# Fitting a nanobody to a winged helix-turn-helix protein

A helical glutamine stands out at this site on the target, a winged helix-turn-helix protein from Pseudomonadales: it touches four residues of the starting nanobody's CDR3. Every structure and binding verdict here comes from computation, with no experiment behind it.

Target: MARPAAPFFLSPSDADMLQGWLRMGSLPQSIGQRARILLLLANGLTPKEISEQLQVSAPVVFKWRKRYQETGLEGLSDLRRSGAPRKLNEAKIKGFRPTSTR

Starting nanobody: DVQLVESGGGLVQPGGSLRLSCAASGFILGALGNGWFRQAPGKEREFIGAISARRDTTYYAVSEKGRFTISRDNSKNTLYLQMNSLRPEDTAVYYCAAIYVFLRGSRRPDKYYYWGQGTLVTVSS

In silico complex, binder last:
């Protein structure tokens, strides 16, 4: 029996980390898409609105919302299930430029 | 392509007013947090204020109290900065910018993903 889904909450520290990831030029596109999904959910967009903004299906939005609620940021790259945690390299993010701005 | 384009800058006398516009294309402006910054000659880029995604909550630098107003018209996908009681020290290039989620550290320029090219405002008699 399913309870209604809990309200979506993205902690400020996780939001900051996701935004830091998006500034990295080496970030896999799939991880970037998942990060954008979570950030837009935090802004209160509906899955339909996110689907339109990011050109993804609503089921994909629900998948990553659920994954984050269950496992936090580690769930975004769960292809790795063992070994030492892999950390994104945040050094010198100041040198990174967004790919689609001026 | 994602673009932000500012307009409305120019020469204005002290005490005057200007409204700057920032038109967005390639994304829905109200889906992200939006900010205004300025850079005076020889100075670092300075946060003016921001408006949140969806809820239109505004935030301002303490130094800009009461003179500047940020608004957004979602039907035109455009951000505005209304500047009143302008002073010579307001002379700067004004930039609009976008960030996904506005957070405590989001007053820093290096947190923003999309930037316009800027519009010059000169306050002089």
């Amino acid at each position: 029996m399913a309870r209604p889904a809990a309200p979506f909450f993205l902690s400020p520290s996780d939001a900051d980390m996701l935004q830091g990831w998006l500034r990295m030029g080496s970030l896999p596109q799939s991880i970037g898409q998942r990060a954008r999904i979570l950030l837009l959910l935090a802004n209160g967009l509906t899955p339909k609105e996110i689907s339109e903004q990011l050109q993804v299906s609503a089921p994909v939005v629900f998948k990553w919302r659920k994954r984050y609620q269950e496992t936090g940021l580690e769930g975004l790259s769960d292809l790795r299930r063992s070994g030492a945690p892999r950390k994104l390299n945040e050094a010198k993010i100041k040198g990174f430029r967004p790919t689609s701005t001026r | 392509d994602v673009q932000l384009v500012e307009s409305g800058g120019g020469l204005v006398q002290p005490g005057g007013s200007l409204r700057l516009s920032c038109a967005a294309s390639g994304f829905i402006l109200g889906a992200l947090g939006n900010g205004w910054f300025r850079q005076a000659p020889g100075k670092e880029r300075e946060f003016i204020g921001a408006i949140s995604a969806r809820r239109d909550t505004t935030y301002y630098a303490v130094s800009e109290k009461g003179r500047f107003t940020i608004s957004r018209d979602n039907s035109k996908n455009t951000l505005y900065l209304q500047m009143n009681s302008l002073r010579p020290e307001d002379t700067a290039v004004y930039y609009c910018a976008a960030i996904y989620v506005f957070l405590r550290g989001s007053r820093r320029p290096d947190k923003y993903y999309y930037w316009g090219q800027g519009t010059l405002v000169t306050v002089s008699s």

Numbering is sequential along each chain, not by an antibody scheme. The glutamine is Gln19, and its binder partners are Ile99, Tyr100, Val101 and Tyr113. CDR1 and CDR2 meet the target around Asn43, Leu45 and Glu49. Each design changes the template, meaning the best nanobody so far.

## 1. Positions 100 and 110

Changing Tyr100 to Ser and Asp110 to Ser is predicted to weaken binding greatly. Tyr100 lies against the target's Leu22, Arg36, Leu39 and Leu40 and hydrogen bonds to Arg36, whereas Asp110 only grazes Arg23. The design cannot be placed reliably, and losing the ring is the likelier cause.

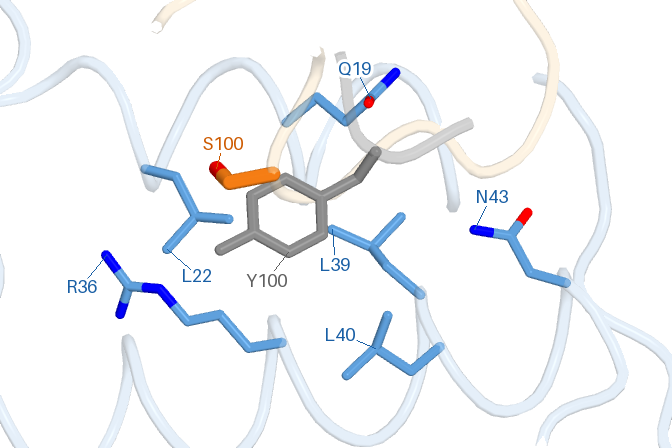
Tyr100 (gray) to Ser (orange), overlaid on the template's pose, with target residues including Leu22, Arg36 and Leu39 in blue. Each close-up shows one of several predicted models, with close polar atoms joined by dashes; the text counts only contacts that most of the models share.

## 2. Positions 103, 110 and 113

Leu103 to Gly, Asp110 to Glu and Tyr113 to Asn give a design far inferior by the score. In the template, Leu103 covers the target's Pro12, Ala15 and Asp16, and Tyr113 spans its Gln19, Leu22 and Arg23. Shrinking both may remove too much packing, and no dependable pose emerges.

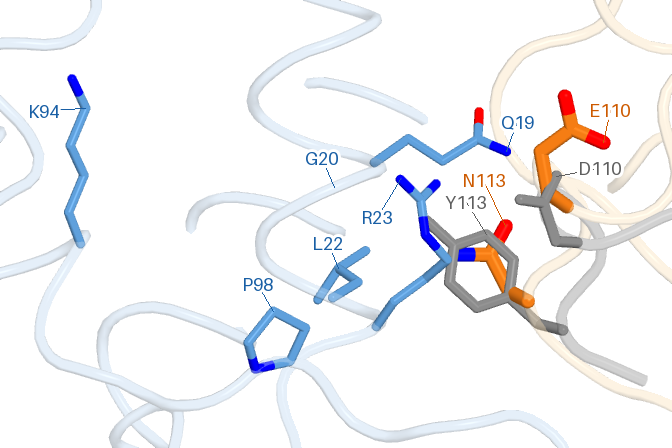
Tyr113 to Asn and Asp110 to Glu, with target Gln19, Leu22 and Arg23.

## 3. Positions 99 and 112

Ile99 to Leu with Tyr112 to Asp is strongly disfavored by the calculation. Ile99 rests on the target's Gln19, while Tyr112 has no consistent partner. These contacts do not explain why the pose becomes uncertain; altered CDR3 shape is one possibility.

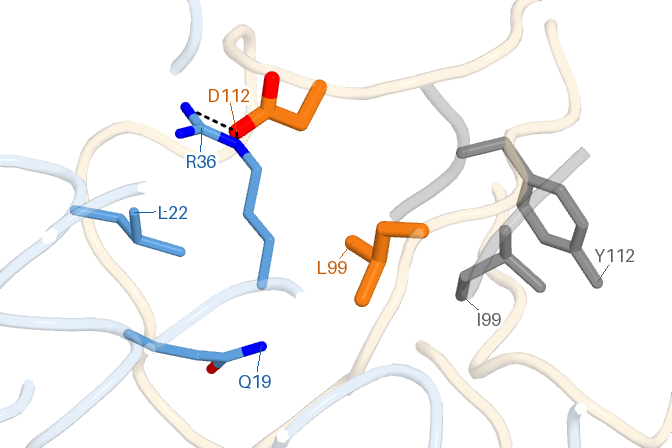
Ile99 to Leu and Tyr112 to Asp, with target Gln19, Leu22 and Arg36.

## 4. Positions 54 and 110

With Arg54 to Val and Asp110 to Tyr, the nanobody is much less likely to bind, by the model. Arg54 lies along the target's Leu45 and forms a salt bridge with Glu49, which valine cannot do. That may matter, but without a trustworthy pose, the added bulk at 110 also remains suspect.

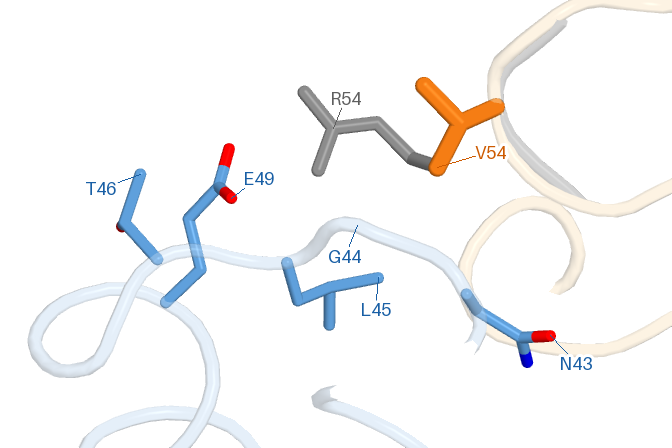
Arg54 to Val on the template's pose, with target Leu45 and Glu49.

## 5. Positions 54, 101 and 113

Arg54 to Asn, Val101 to Tyr and Tyr113 to Trp are together expected to reduce affinity sharply. The charge facing the target's Glu49 disappears, and larger side chains may crowd its Leu39, beside 101, and Leu22, beside 113. No convincing complex is available to separate these effects.

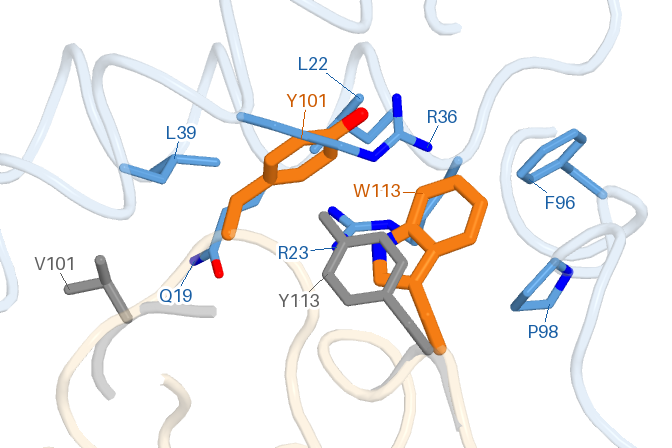
Tyr113 to Trp and Val101 to Tyr on the template's pose, with target Leu22, Arg23 and Leu39.

## 6. Positions 31, 54 and 100

The calculation heavily disfavors Ala31 to Ser, Arg54 to Gly and Tyr100 to Phe in combination. Serine adds a hydroxyl where alanine touched the target's Leu45, glycine gives up the Glu49 salt bridge, and phenylalanine lacks the hydroxyl that bonded Arg36. Either loss could account for the unsettled pose.

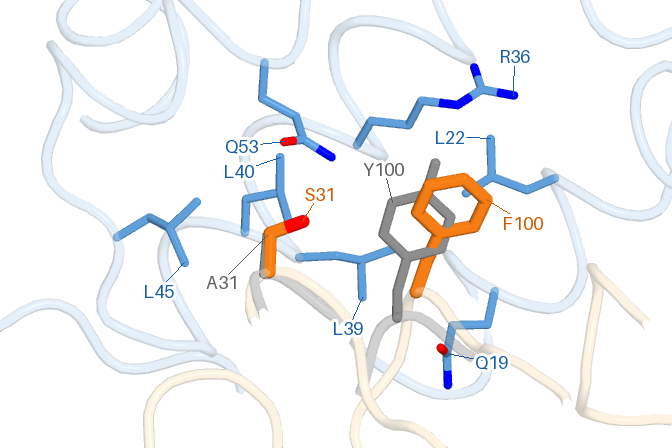
Tyr100 to Phe and Ala31 to Ser on the template's pose, with target Arg36, Leu45 and Gln53.

## 7. Positions 31 and 108

Ala31 to His plus Arg108 to Gln is far inferior by the score. Ala31 sat against the target's Leu45, its backbone bonded to Asn43. The nanobody now docks differently, with His31 meeting the target's Asp16, Met17 and Trp21. Position 108 has no stable contact in either pose, so histidine may simply be too large for the original seat.

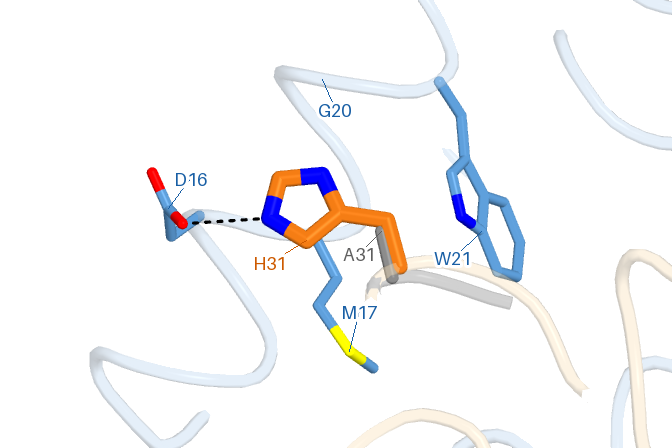
Ala31 to His, with the old binder overlaid on the new pose, beside target Asp16, Met17 and Trp21.

## 8. Positions 103 and 112

Binding is predicted to weaken severely with Leu103 to Phe and Tyr112 to Met. A rigid ring may fit poorly where leucine covered the target's Pro12, Ala15 and Asp16. However, this design shares both its uncertain placement and its loss of Tyr112 with design 3, so that tyrosine could be supporting the loop.

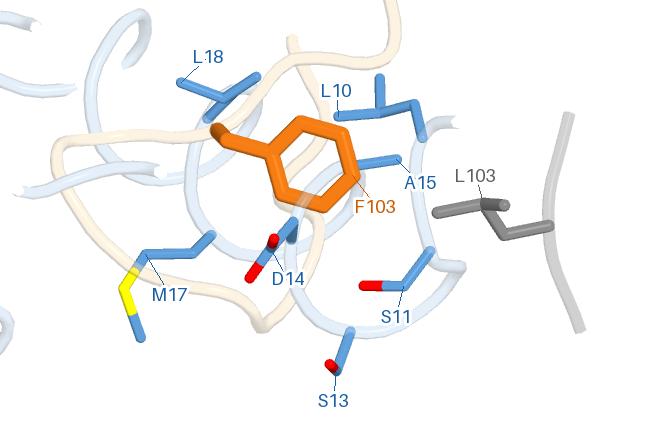
Leu103 to Phe on the template's pose, with target Ser11, Asp14 and Ala15.

## 9. Positions 54 and 113

Changing Arg54 to Lys and Tyr113 to Leu is predicted to strengthen binding greatly. Lys54 keeps the contacts with the target's Leu45 and Glu49 and adds a hydrogen bond to the Gly44 backbone. Leu113 gives up tyrosine's hydrogen bonds and its Gln19 contact but still leans on the target's Leu22 and Arg23.

Nearby, the binder's Tyr100 now packs against Gln19, and its Asp110 backbone bonds to Arg23, suggesting that compact leucine lets CDR3 settle closer. Both changes enter the template.

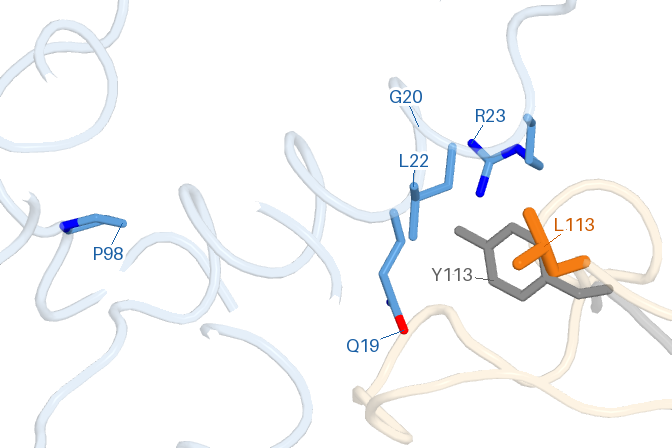
Tyr113 to Leu, with target Gln19, Leu22 and Arg23.

## 10. Positions 31 and 107

Ala31 to Ser with Arg107 to Tyr is about level with the template by the score. Ser31 keeps alanine's contacts and adds a hydrogen bond to the target's Gln53, but the binder's Ile28 loses its backbone bond to that same residue, perhaps an even trade. Neither side chain at 107 steadily engages the target. The template stays.

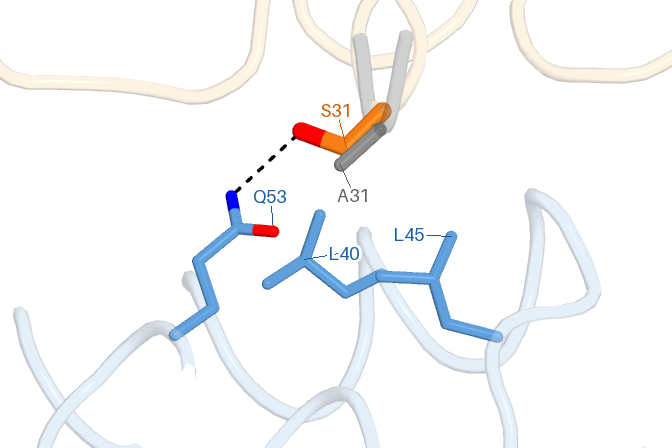
Ala31 to Ser, with target Leu40, Leu45 and Gln53.

## 11. Positions 104, 105 and 110

Arg104 to Ser, Gly105 to Asn and Asp110 to Glu are together expected to enhance affinity. Asn105 hydrogen bonds to the target's Asp16, where glycine had no regular partner. Glu110 keeps the backbone bond to Arg23 and, one methylene longer, reaches the target's Ile93. Position 104 makes no lasting contact before or after. Either new interaction could contribute, and all three changes are carried forward.

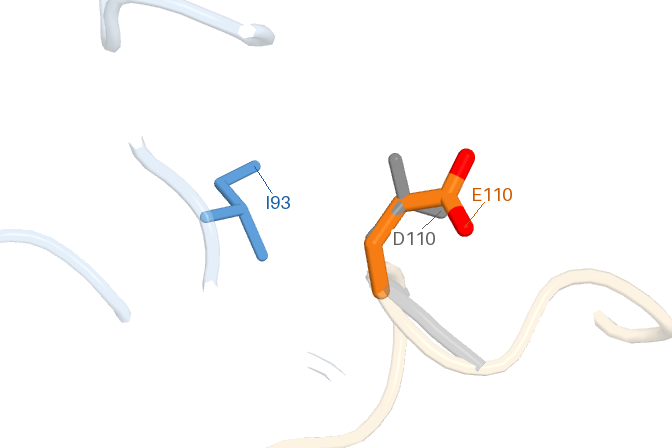
Asp110 to Glu, with the old binder overlaid on the new pose, beside target Ile93.

## 12. Positions 54 and 107

With Lys54 to Arg and Arg107 to Tyr, the nanobody is about as likely to bind, by the model. Arginine reproduces lysine's contacts with the target's Gly44, Leu45 and Glu49, and position 107 remains unengaged. The binder's Val101 also picks up the target's Ala15, without evident benefit. The template keeps lysine.

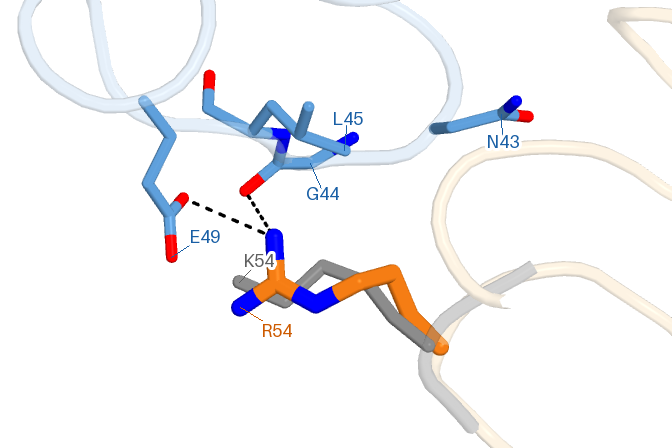
Lys54 to Arg, with target Gly44, Leu45 and Glu49.

## 13. Positions 33, 54 and 99

Gly33 to Ala, Lys54 to Arg and Ile99 to Val leave predicted binding essentially unchanged, and none is adopted. Position 33 still has no firm contact, and Val99 still touches the target's Gln19, although Tyr100 loses its packing there. Arginine again matches lysine, which suggests that Leu113 supplied much of the gain in design 9, though it was not tried alone.

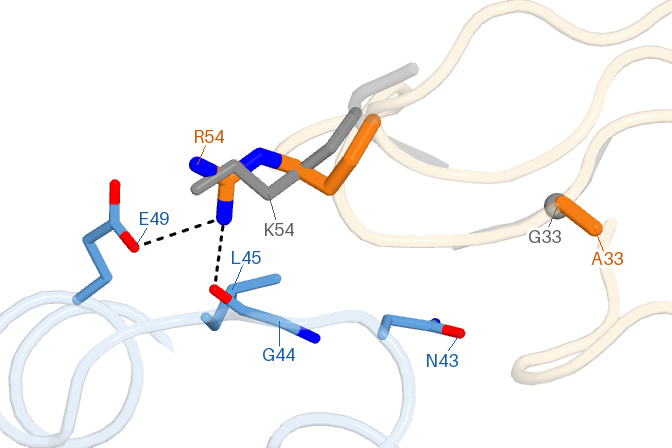
Lys54 to Arg and Gly33 to Ala, with target Asn43, Leu45 and Glu49.

## 14. Positions 27, 32 and 100

Phe27 to Ser, Leu32 to Asn and Tyr100 to Glu make binding far less likely, by the model. Phe27 and Leu32 only brush the target, though they may support CDR1. Glutamate might in principle pair with the target's Arg36, but it would put a charge among three leucines, probably at a high desolvation cost. No reliable pose results.

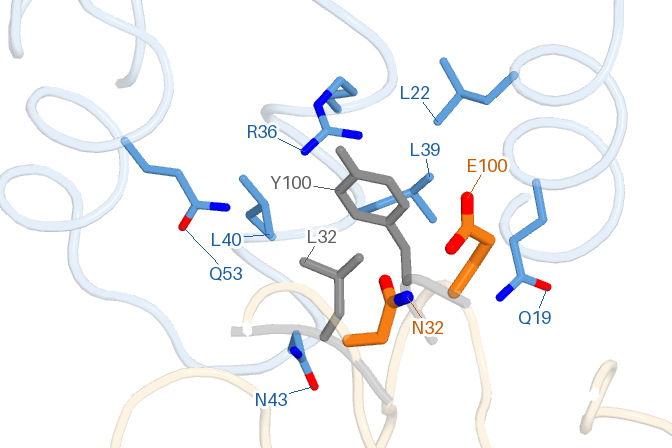
Tyr100 to Glu and Leu32 to Asn, with target Leu22, Arg36, Leu39 and Leu40.

## 15. Positions 31, 100 and 105

The combination of Ala31 to Ser, Tyr100 to Phe and Asn105 to Asp is strongly disfavored by the calculation. The pose survives, and Ser31 repeats the exchange seen in design 10. Phe100 retains the packing and backbone bonds but loses the hydrogen bond to the target's Arg36. Asp105 replaces a hydrogen bond to the target's Asp16 with a nearby like charge. The missing hydroxyl, the repulsion or both are probably responsible.

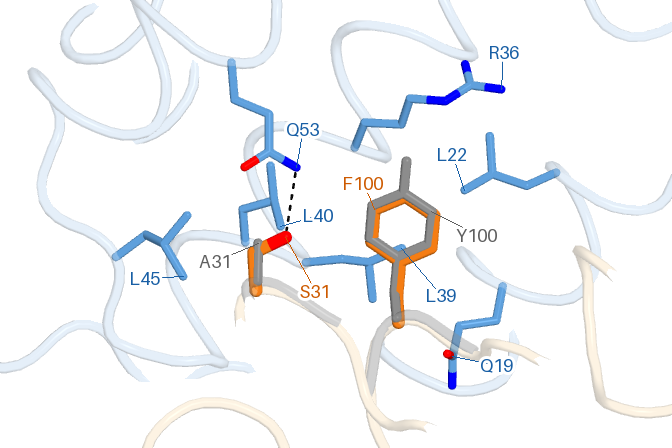
Tyr100 to Phe and Ala31 to Ser, with target Arg36, Leu39 and Gln53.

## 16. Positions 100, 112 and 113

Tyr100 to Phe, Tyr112 to Gly and Leu113 to Phe are expected to reduce affinity steeply. The hydroxyl for the target's Arg36 is gone again, and a ring returns where leucine met its Leu22 and Arg23. Tyr112 only skimmed Arg23, but glycine there may loosen CDR3. The pose is unresolved, and any of the three could contribute.

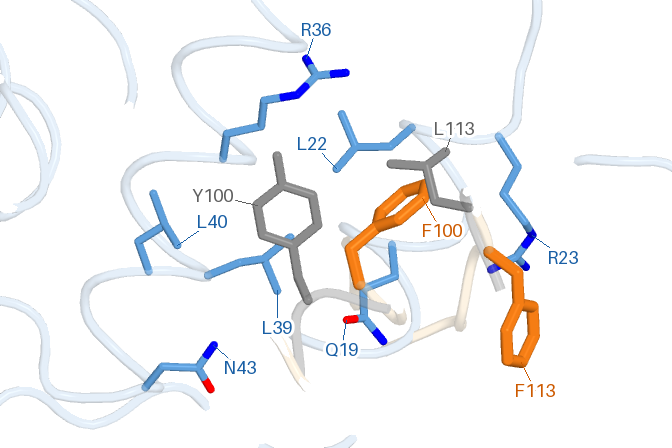
Tyr100 to Phe and Leu113 to Phe on the template's pose, with target Leu22, Arg23 and Arg36.

## What this target wants from a binder

The best overall is design 11, far superior to the start by the score and confidently modelled. It carries Arg54 to Lys, Arg104 to Ser, Gly105 to Asn, Asp110 to Glu and Tyr113 to Leu.

Final nanobody: DVQLVESGGGLVQPGGSLRLSCAASGFILGALGNGWFRQAPGKEREFIGAISAKRDTTYYAVSEKGRFTISRDNSKNTLYLQMNSLRPEDTAVYYCAAIYVFLSNSRRPEKYLYWGQGTLVTVSS

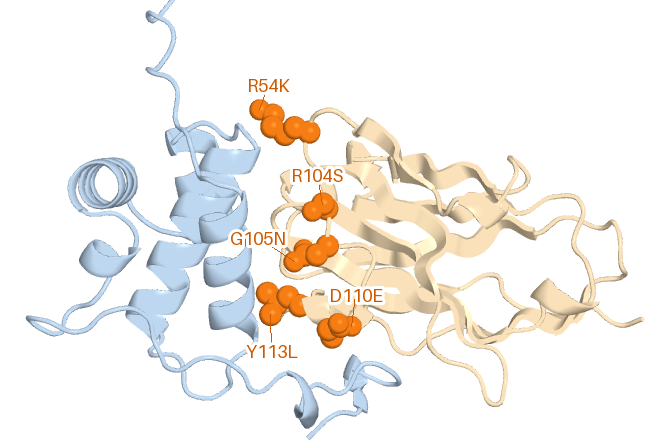
The final complex, with the target pale blue, the binder pale orange and side chains that differ from the start as orange spheres.

The predictions favor an interface centered on the binder's Tyr100, with its ring among the target's Leu22, Leu39 and Leu40, its hydroxyl on Arg36 and its backbone bonded to Gln19 and Asn43. Around it they favor moderate aliphatic side chains: isoleucine or valine at 99, valine at 101, and leucine at 103 and 113.

At the edges they favor lysine or arginine at 54 for the target's Glu49, Asn105 and Lys111 for its Asp16, glutamate at 110 for its Ile93, and a small residue at 31.

Because the changes came in groups, the cautions are inferences. The predictions argue against replacing the binder's Tyr100 or Tyr112, removing the positive charge at 54, adding rings at 31, 101, 103 or 113, and placing an acid at 105 opposite the target's Asp16.